# Minibinder design against a Chryseobacterium RelE/ParE family toxin

The binder covers a surface of the toxin made of two helical stretches, a short strand and an adjoining loop, where hydrophobic side chains lie among many lysines. The target belongs to a type II toxin-antitoxin system from Chryseobacterium. All structures and binding outcomes here are computed, not measured.

Target sequence: MQKKIRNPFWISTTLLKVLRKNYLMKKAKIVISKNANFDLKEISDWYNRLNKKLIWIFLKDFKEKVKYISENPLACETRYENYRIAFLKKFPFGIHYSYNAEENIIEIYSVFHTSRNTKQLEDRK

Starting minibinder, 64 residues: HLYMVVTVNEPYDDNEPGAKEKAKEKKEEAIEEVRSDEEYKDFEIVEIFELPNGVFIFLLEPKN

A model of the two together, with the target as the first chain:
């Protein structure tokens, strides 16, 4: 059995190091896209009209879920390839994000009410 | 009426030594960015939500 040592073996060793670091609970970096920022502003505007104290509770729920996905970037089920949805605990919103494992970066793409049509998300692409 | 501002700094690695010190640096930088912004000169910061890796969400309220 021959062993091609230069390329496959070296790449495998490097991949193992990356996987081991991620297994040791390495937090992913968070990027909030312009679209997700807009979604958060729309949500805050809505709660300003209802009860502005809900904005604090909403943002605490959002912060805790963002922390969860930064610590567990692969935990939520993929919807399509690299896109995933994490649902808030207290509010009917989903955080739509992608995870770039090579860079260990989560990009939060949208924050949508759970009743919204996913076609609106795809149209943003 | 509350206004929300998201500051999106260049992400940094929370797993590195000195991450807590960098988080303090990034928080102070984000605060100064909001306070120096002409758009928000008539607002005050009433809450800061710290997300991972140098991302901050500010809640602002008009000064009156």

Each variant is made from the baseline, the best design so far, and compared with it. Replacements always refer to the binder.

## Loop and strand contacts with the target's lysines

Tyr12Phe/Asp14Glu leaves computed binding about level. Either ring at loop position 12 only grazes target Lys29. The longer Glu14 adds a salt bridge to the existing contact with target Lys27, without evident benefit, so the starting design remains the baseline.

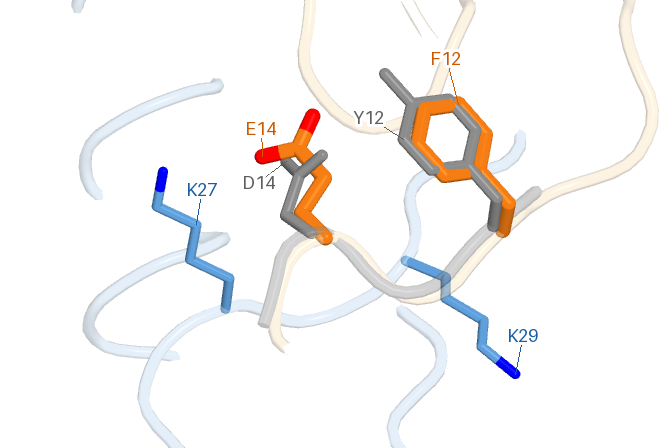
Asp14Glu and Tyr12Phe near target Lys27 and Lys29, with old side chains gray, new ones orange and target residues blue. These views use one predicted model apiece and draw its polar contacts as dashes; the description keeps to bonds found in a majority of the models.

Asn15Tyr/Glu50Asp/Leu51Trp scores far below the baseline and has no reliable modelled placement. In the baseline, loop residue Asn15 hydrogen-bonds to the backbone of target Lys27, and Leu51, on the second strand, rests against target Lys63 and Val66. Larger rings may fit these sites poorly.

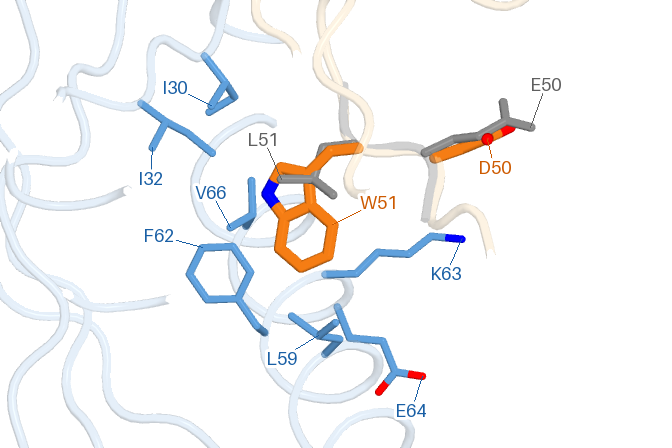
Leu51Trp and Glu50Asp overlaid on the baseline's pose, near target Phe62, Lys63 and Val66.

## The N-terminus and the patch around target Trp56

His1Pro/Leu2Lys/Tyr3Phe is predicted to strengthen binding and becomes the baseline. Tyr3 had no lasting contact, whereas Phe3 takes over Leu2's role: a backbone hydrogen bond to target Asn48 and packing against target Lys52, Ile55 and Trp56. Lys2 lies against Asn48, as His1 did, and binder Thr7 gains a hydrogen bond to target Asn37. The nonpolar ring plausibly suits this patch, though no replacement is isolated.

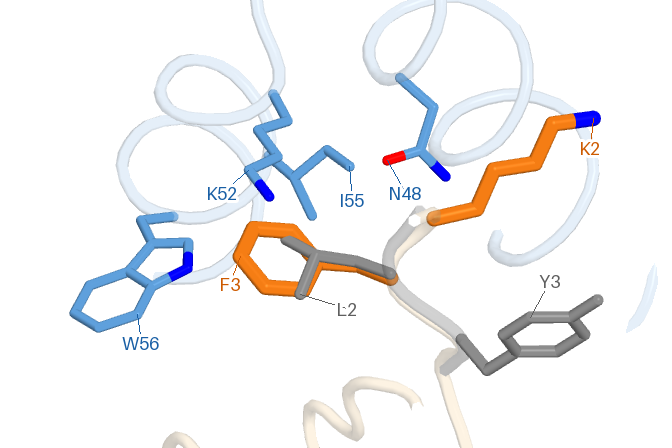
Leu2Lys and Tyr3Phe with target Asn48, Lys52, Ile55 and Trp56.

With Val46Ile/Glu50Lys, computed binding goes down sharply. On the second strand, position 46 loses target Trp56, while position 50 still just brushes target Lys63. Binder Phe3 also loses its hydrogen bond, and binder Glu61 its salt bridge to target Lys52. A new positive charge may be unwelcome on this lysine-rich surface.

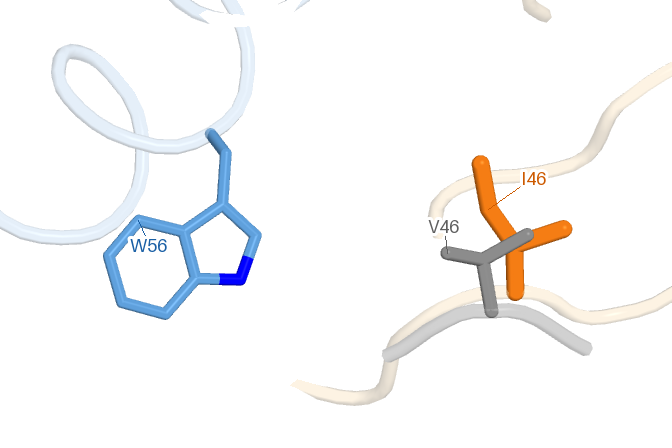
Val46Ile beside target Trp56.

Phe3Leu/Val5Glu underperforms badly in silico. Leu3 holds none of Phe3's contacts, and Glu5, on the first strand, loses valine's light touch on target Ser44, Ile55 and Leu59. A carboxylate near hydrophobic residues may dislodge the N-terminus, but this variant cannot separate the two replacements.

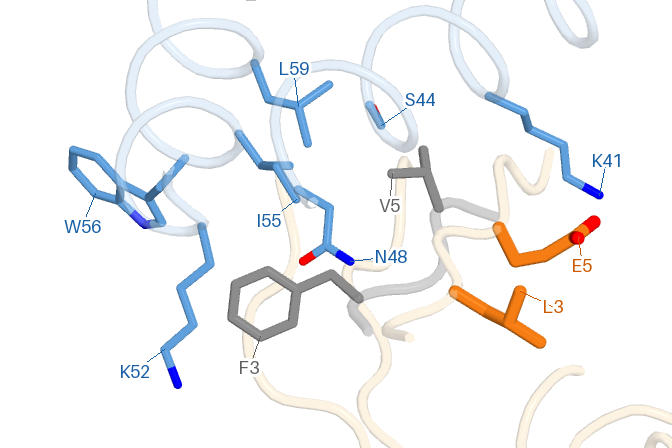
Phe3Leu and Val5Glu with target Lys41, Ser44, Ile55, Trp56 and Leu59.

## The binder's strands against the target's strand and helix

Asn9Gln/Val46Ile scores above the baseline, and both replacements are carried forward. Asn9, on the first strand, made no stable contact, but the longer Gln9 reaches the backbone of target Ile32 with a hydrogen bond, a likely source of the gain. Ile46 keeps the contact with target Trp56 here, suggesting that the earlier loss involved Glu50Lys.

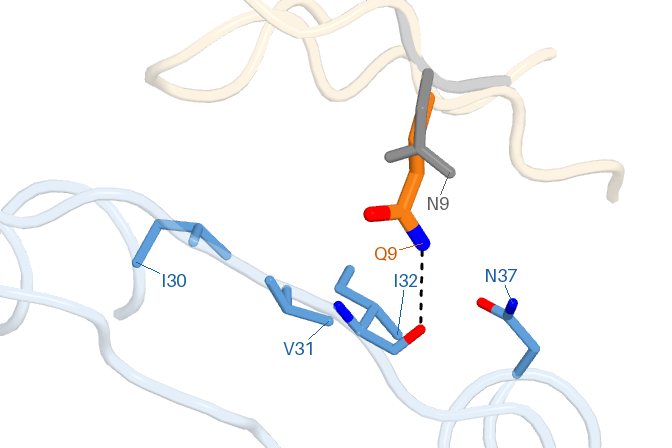
Asn9Gln near target Ile30, Val31, Ile32 and Asn37.

Leu51Trp/Asn53Glu is predicted to weaken binding greatly, and no dependable complex emerges. Baseline Leu51 sits against target Phe62, Lys63 and Val66, and loop residue Asn53 against target Lys29. Both Trp51 variants fare poorly, which hints that the indole is too bulky.

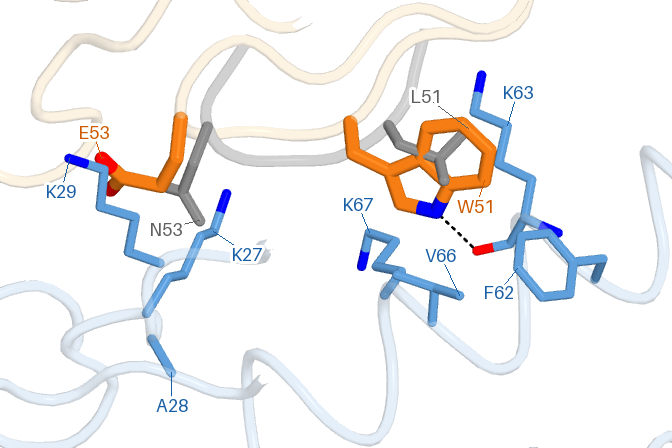
Leu51Trp and Asn53Glu with target Lys29, Phe62, Lys63 and Val66.

Computed binding falls steeply with Glu50Asp/Leu51Phe/Leu59Ala, leaving the binder's position uncertain. Binder Leu59, on the third strand, normally touches target Trp56. Alanine may be too short to do so, and a rigid ring at 51 could add to the cost.

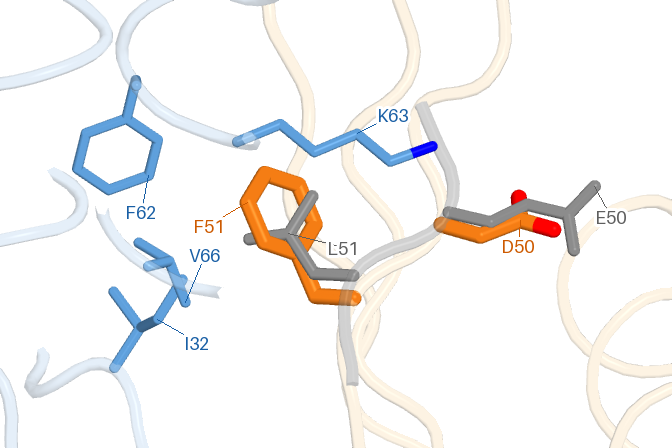
Leu51Phe and Glu50Asp near target Ile32, Phe62, Lys63 and Val66.

Glu47Arg/Leu51Ile scores far below the baseline. Arg47, on the second strand, still lies against target Trp56, and Ile51 keeps leucine's partners while adding target Ile30. Binder Pro52 loses target Ser70 and gains target Lys27. These contacts do not explain so large a drop.

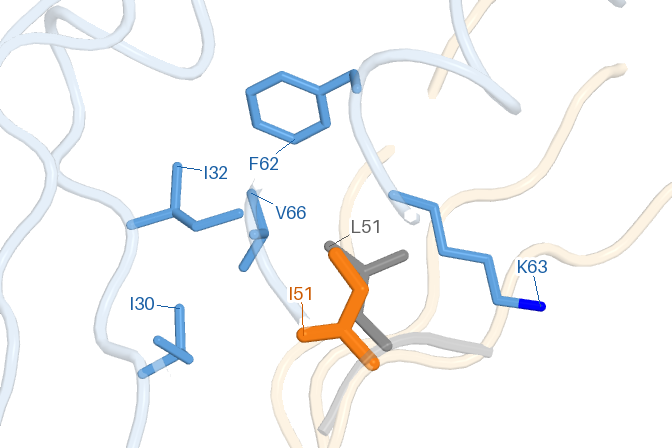
Leu51Ile among target Ile30, Ile32, Phe62, Lys63 and Val66.

Gln9Ile/Glu47Trp/Pro52Trp heavily underperforms in silico and cannot be placed with confidence. Isoleucine's side chain cannot form Gln9's hydrogen bond, and tryptophan may crowd the site where compact Pro52 meets target Lys67 and Ser70.

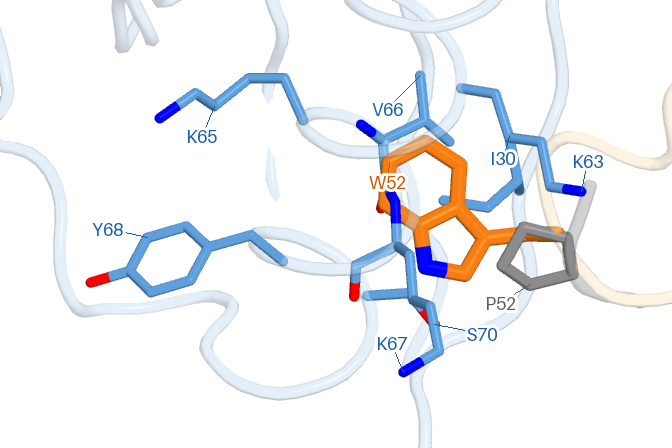
Pro52Trp superimposed on the baseline's pose, near target Val66, Lys67 and Ser70.

Asn15Ser/Glu50Pro sends computed binding far down, with no trustworthy pose. Glu50 hardly touches the target, but proline lacks a backbone NH and may distort the strand. Serine may also be too short to keep Asn15's bond to target Lys27.

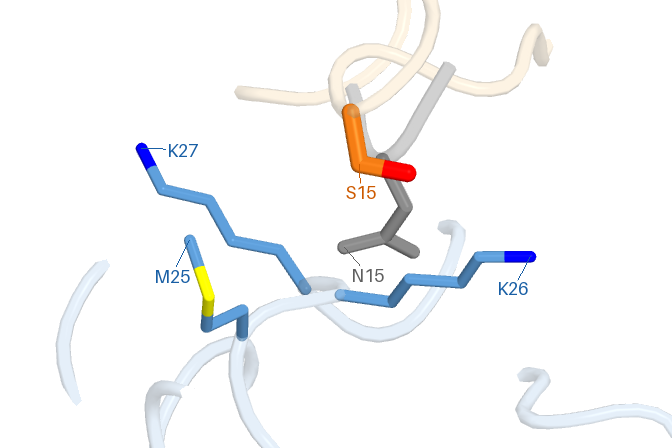
Asn15Ser beside target Met25, Lys26 and Lys27.

## The hydrophobic face and its flanking loops

For Asp13Pro/Glu47Leu/Leu59Arg, the prediction is much weaker binding and an unresolved placement. Loop residue Asp13 only skims target Lys29, whereas binder Glu47 and Leu59 both contact target Trp56. Arginine at 59 would put positive charge in a nonpolar contact near target Lys52, a plausible penalty.

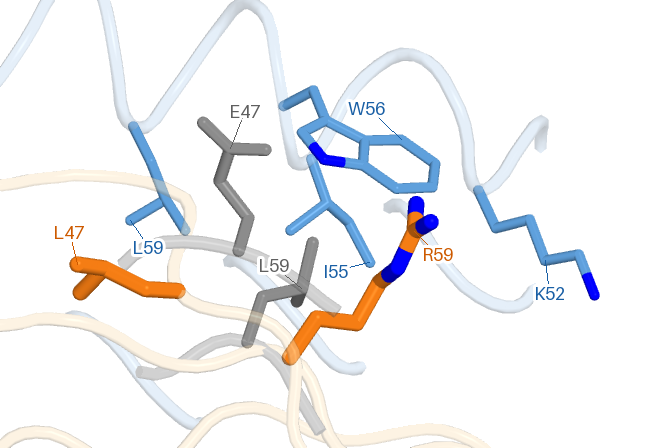
Leu59Arg and Glu47Leu laid onto the baseline's pose, with target Lys52, Ile55 and Trp56.

Phe3Glu/Ile46Met scores far lower than the baseline and yields no convincing complex. Both original residues touch target Trp56. Charged glutamate is probably a poor substitute on that hydrophobic patch, though methionine may contribute.

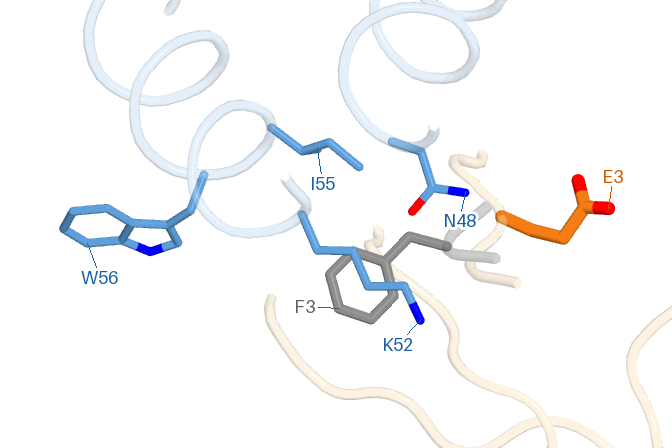
Phe3Glu with target Asn48, Lys52, Ile55 and Trp56.

Pro52Met/Asn53Val underperforms by a wide margin in silico, without a settled pose. Pro52 and Asn53 sit where the chain turns between strands, touching target Ser70 and Lys29 respectively. Proline and asparagine suit turns, so replacing them may alter the local shape.

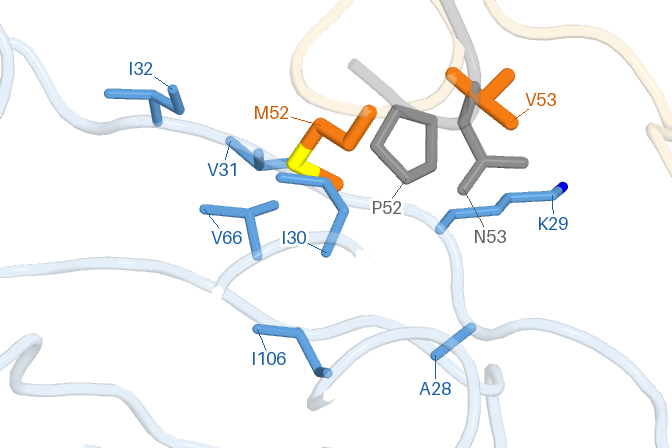
Pro52Met and Asn53Val overlaid on the baseline's pose, near target Lys29, Ile30 and Val66.

With Phe49Ser/Leu51Val, computed binding drops greatly and the model offers no firm arrangement. Phe49, on the second strand, spans target Trp56, Leu59, Lys60 and Lys63. Shrinking it along with Leu51 probably uncovers much of this hydrophobic face.

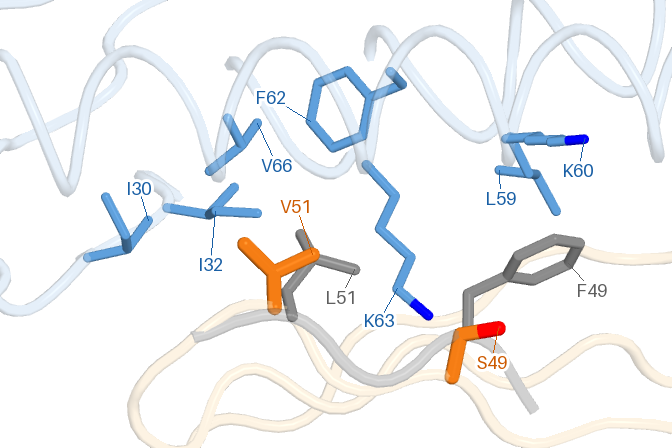
Leu51Val and Phe49Ser with target Leu59, Lys60, Phe62, Lys63 and Val66.

Phe3Gln/Asn15Tyr/Leu51Tyr is predicted to weaken binding severely. Gln3 keeps the backbone bond to target Asn48 but loses Ile55 and Trp56, and Tyr51 loses target Phe62. Tyr15 preserves asparagine's contacts, so lost hydrophobic packing seems the likelier cause.

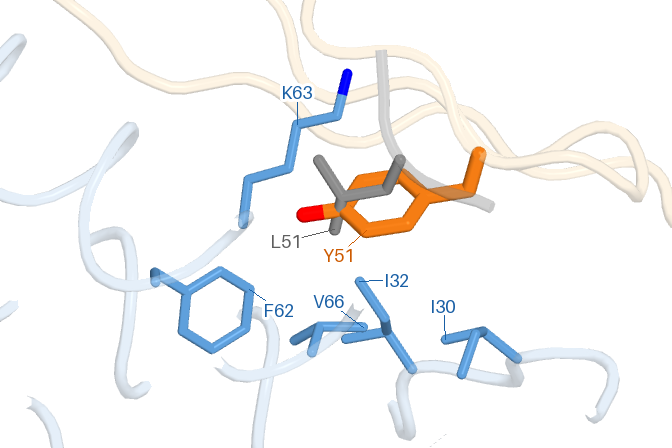
Leu51Tyr among target Ile30, Ile32, Phe62, Lys63 and Val66.

Phe3Leu/Pro11Asp outperforms the baseline in silico and is kept. Where Pro11 had no persistent contact, Asp11 forms a salt bridge from its loop to target Lys29. Leu3 gives up target Trp56 but retains Asn48, Lys52 and Ile55, and binder Lys2 gains a salt bridge to target Asp45. The charge pairs may explain the gain, and leucine's fit here points to Val5Glu in the earlier loss.

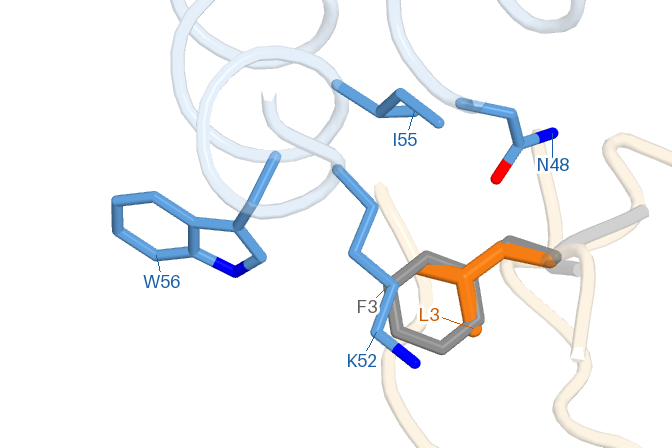
Phe3Leu with target Asn48, Lys52, Ile55 and Trp56.

## The whole interface

This last variant is the best overall and scores far above the start, with a confidently modelled interface. Relative to the start, it carries His1Pro/Leu2Lys/Tyr3Leu/Asn9Gln/Pro11Asp/Val46Ile.

Final sequence: PKLMVVTVQEDYDDNEPGAKEKAKEKKEEAIEEVRSDEEYKDFEIIEIFELPNGVFIFLLEPKN

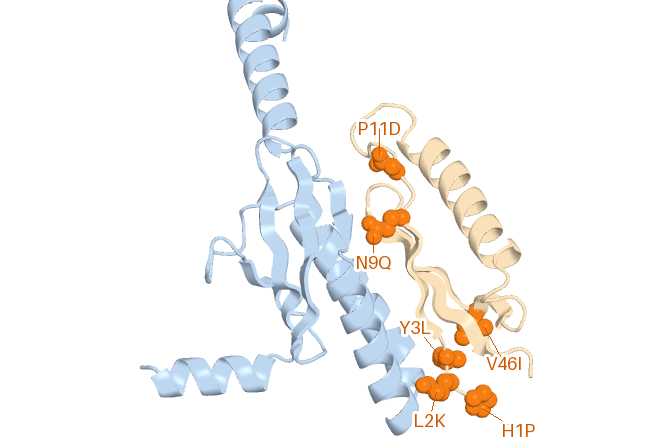
The final complex, with the target pale blue, the binder pale orange and side chains that differ from the start as orange spheres.

The predictions favor a hydrophobic binder sheet over target Trp56, Leu59, Phe62 and Val66. In the binder, that means an aromatic ring at 49, leucine at 51 and 59, the unvaried Ile57, and Pro52 and Asn53 at the turn. Position 3 does best with phenylalanine or leucine against target Ile55, its backbone bonded to target Asn48.

At the rim, they favor polar side chains that reach a partner: binder Lys2 to target Asp45, Gln9 to the backbone of target Ile32, Asp11 to target Lys29, and Asn15 to the backbone of target Lys27.

Because replacements came in groups, individual penalties are inferred. The predictions argue against acidic residues at binder positions 3 and 5, positive charge at 47, 50 or 59, proline at 50, small side chains at 49 or 59, and exchanging Leu51 for either aromatic or beta-branched residues.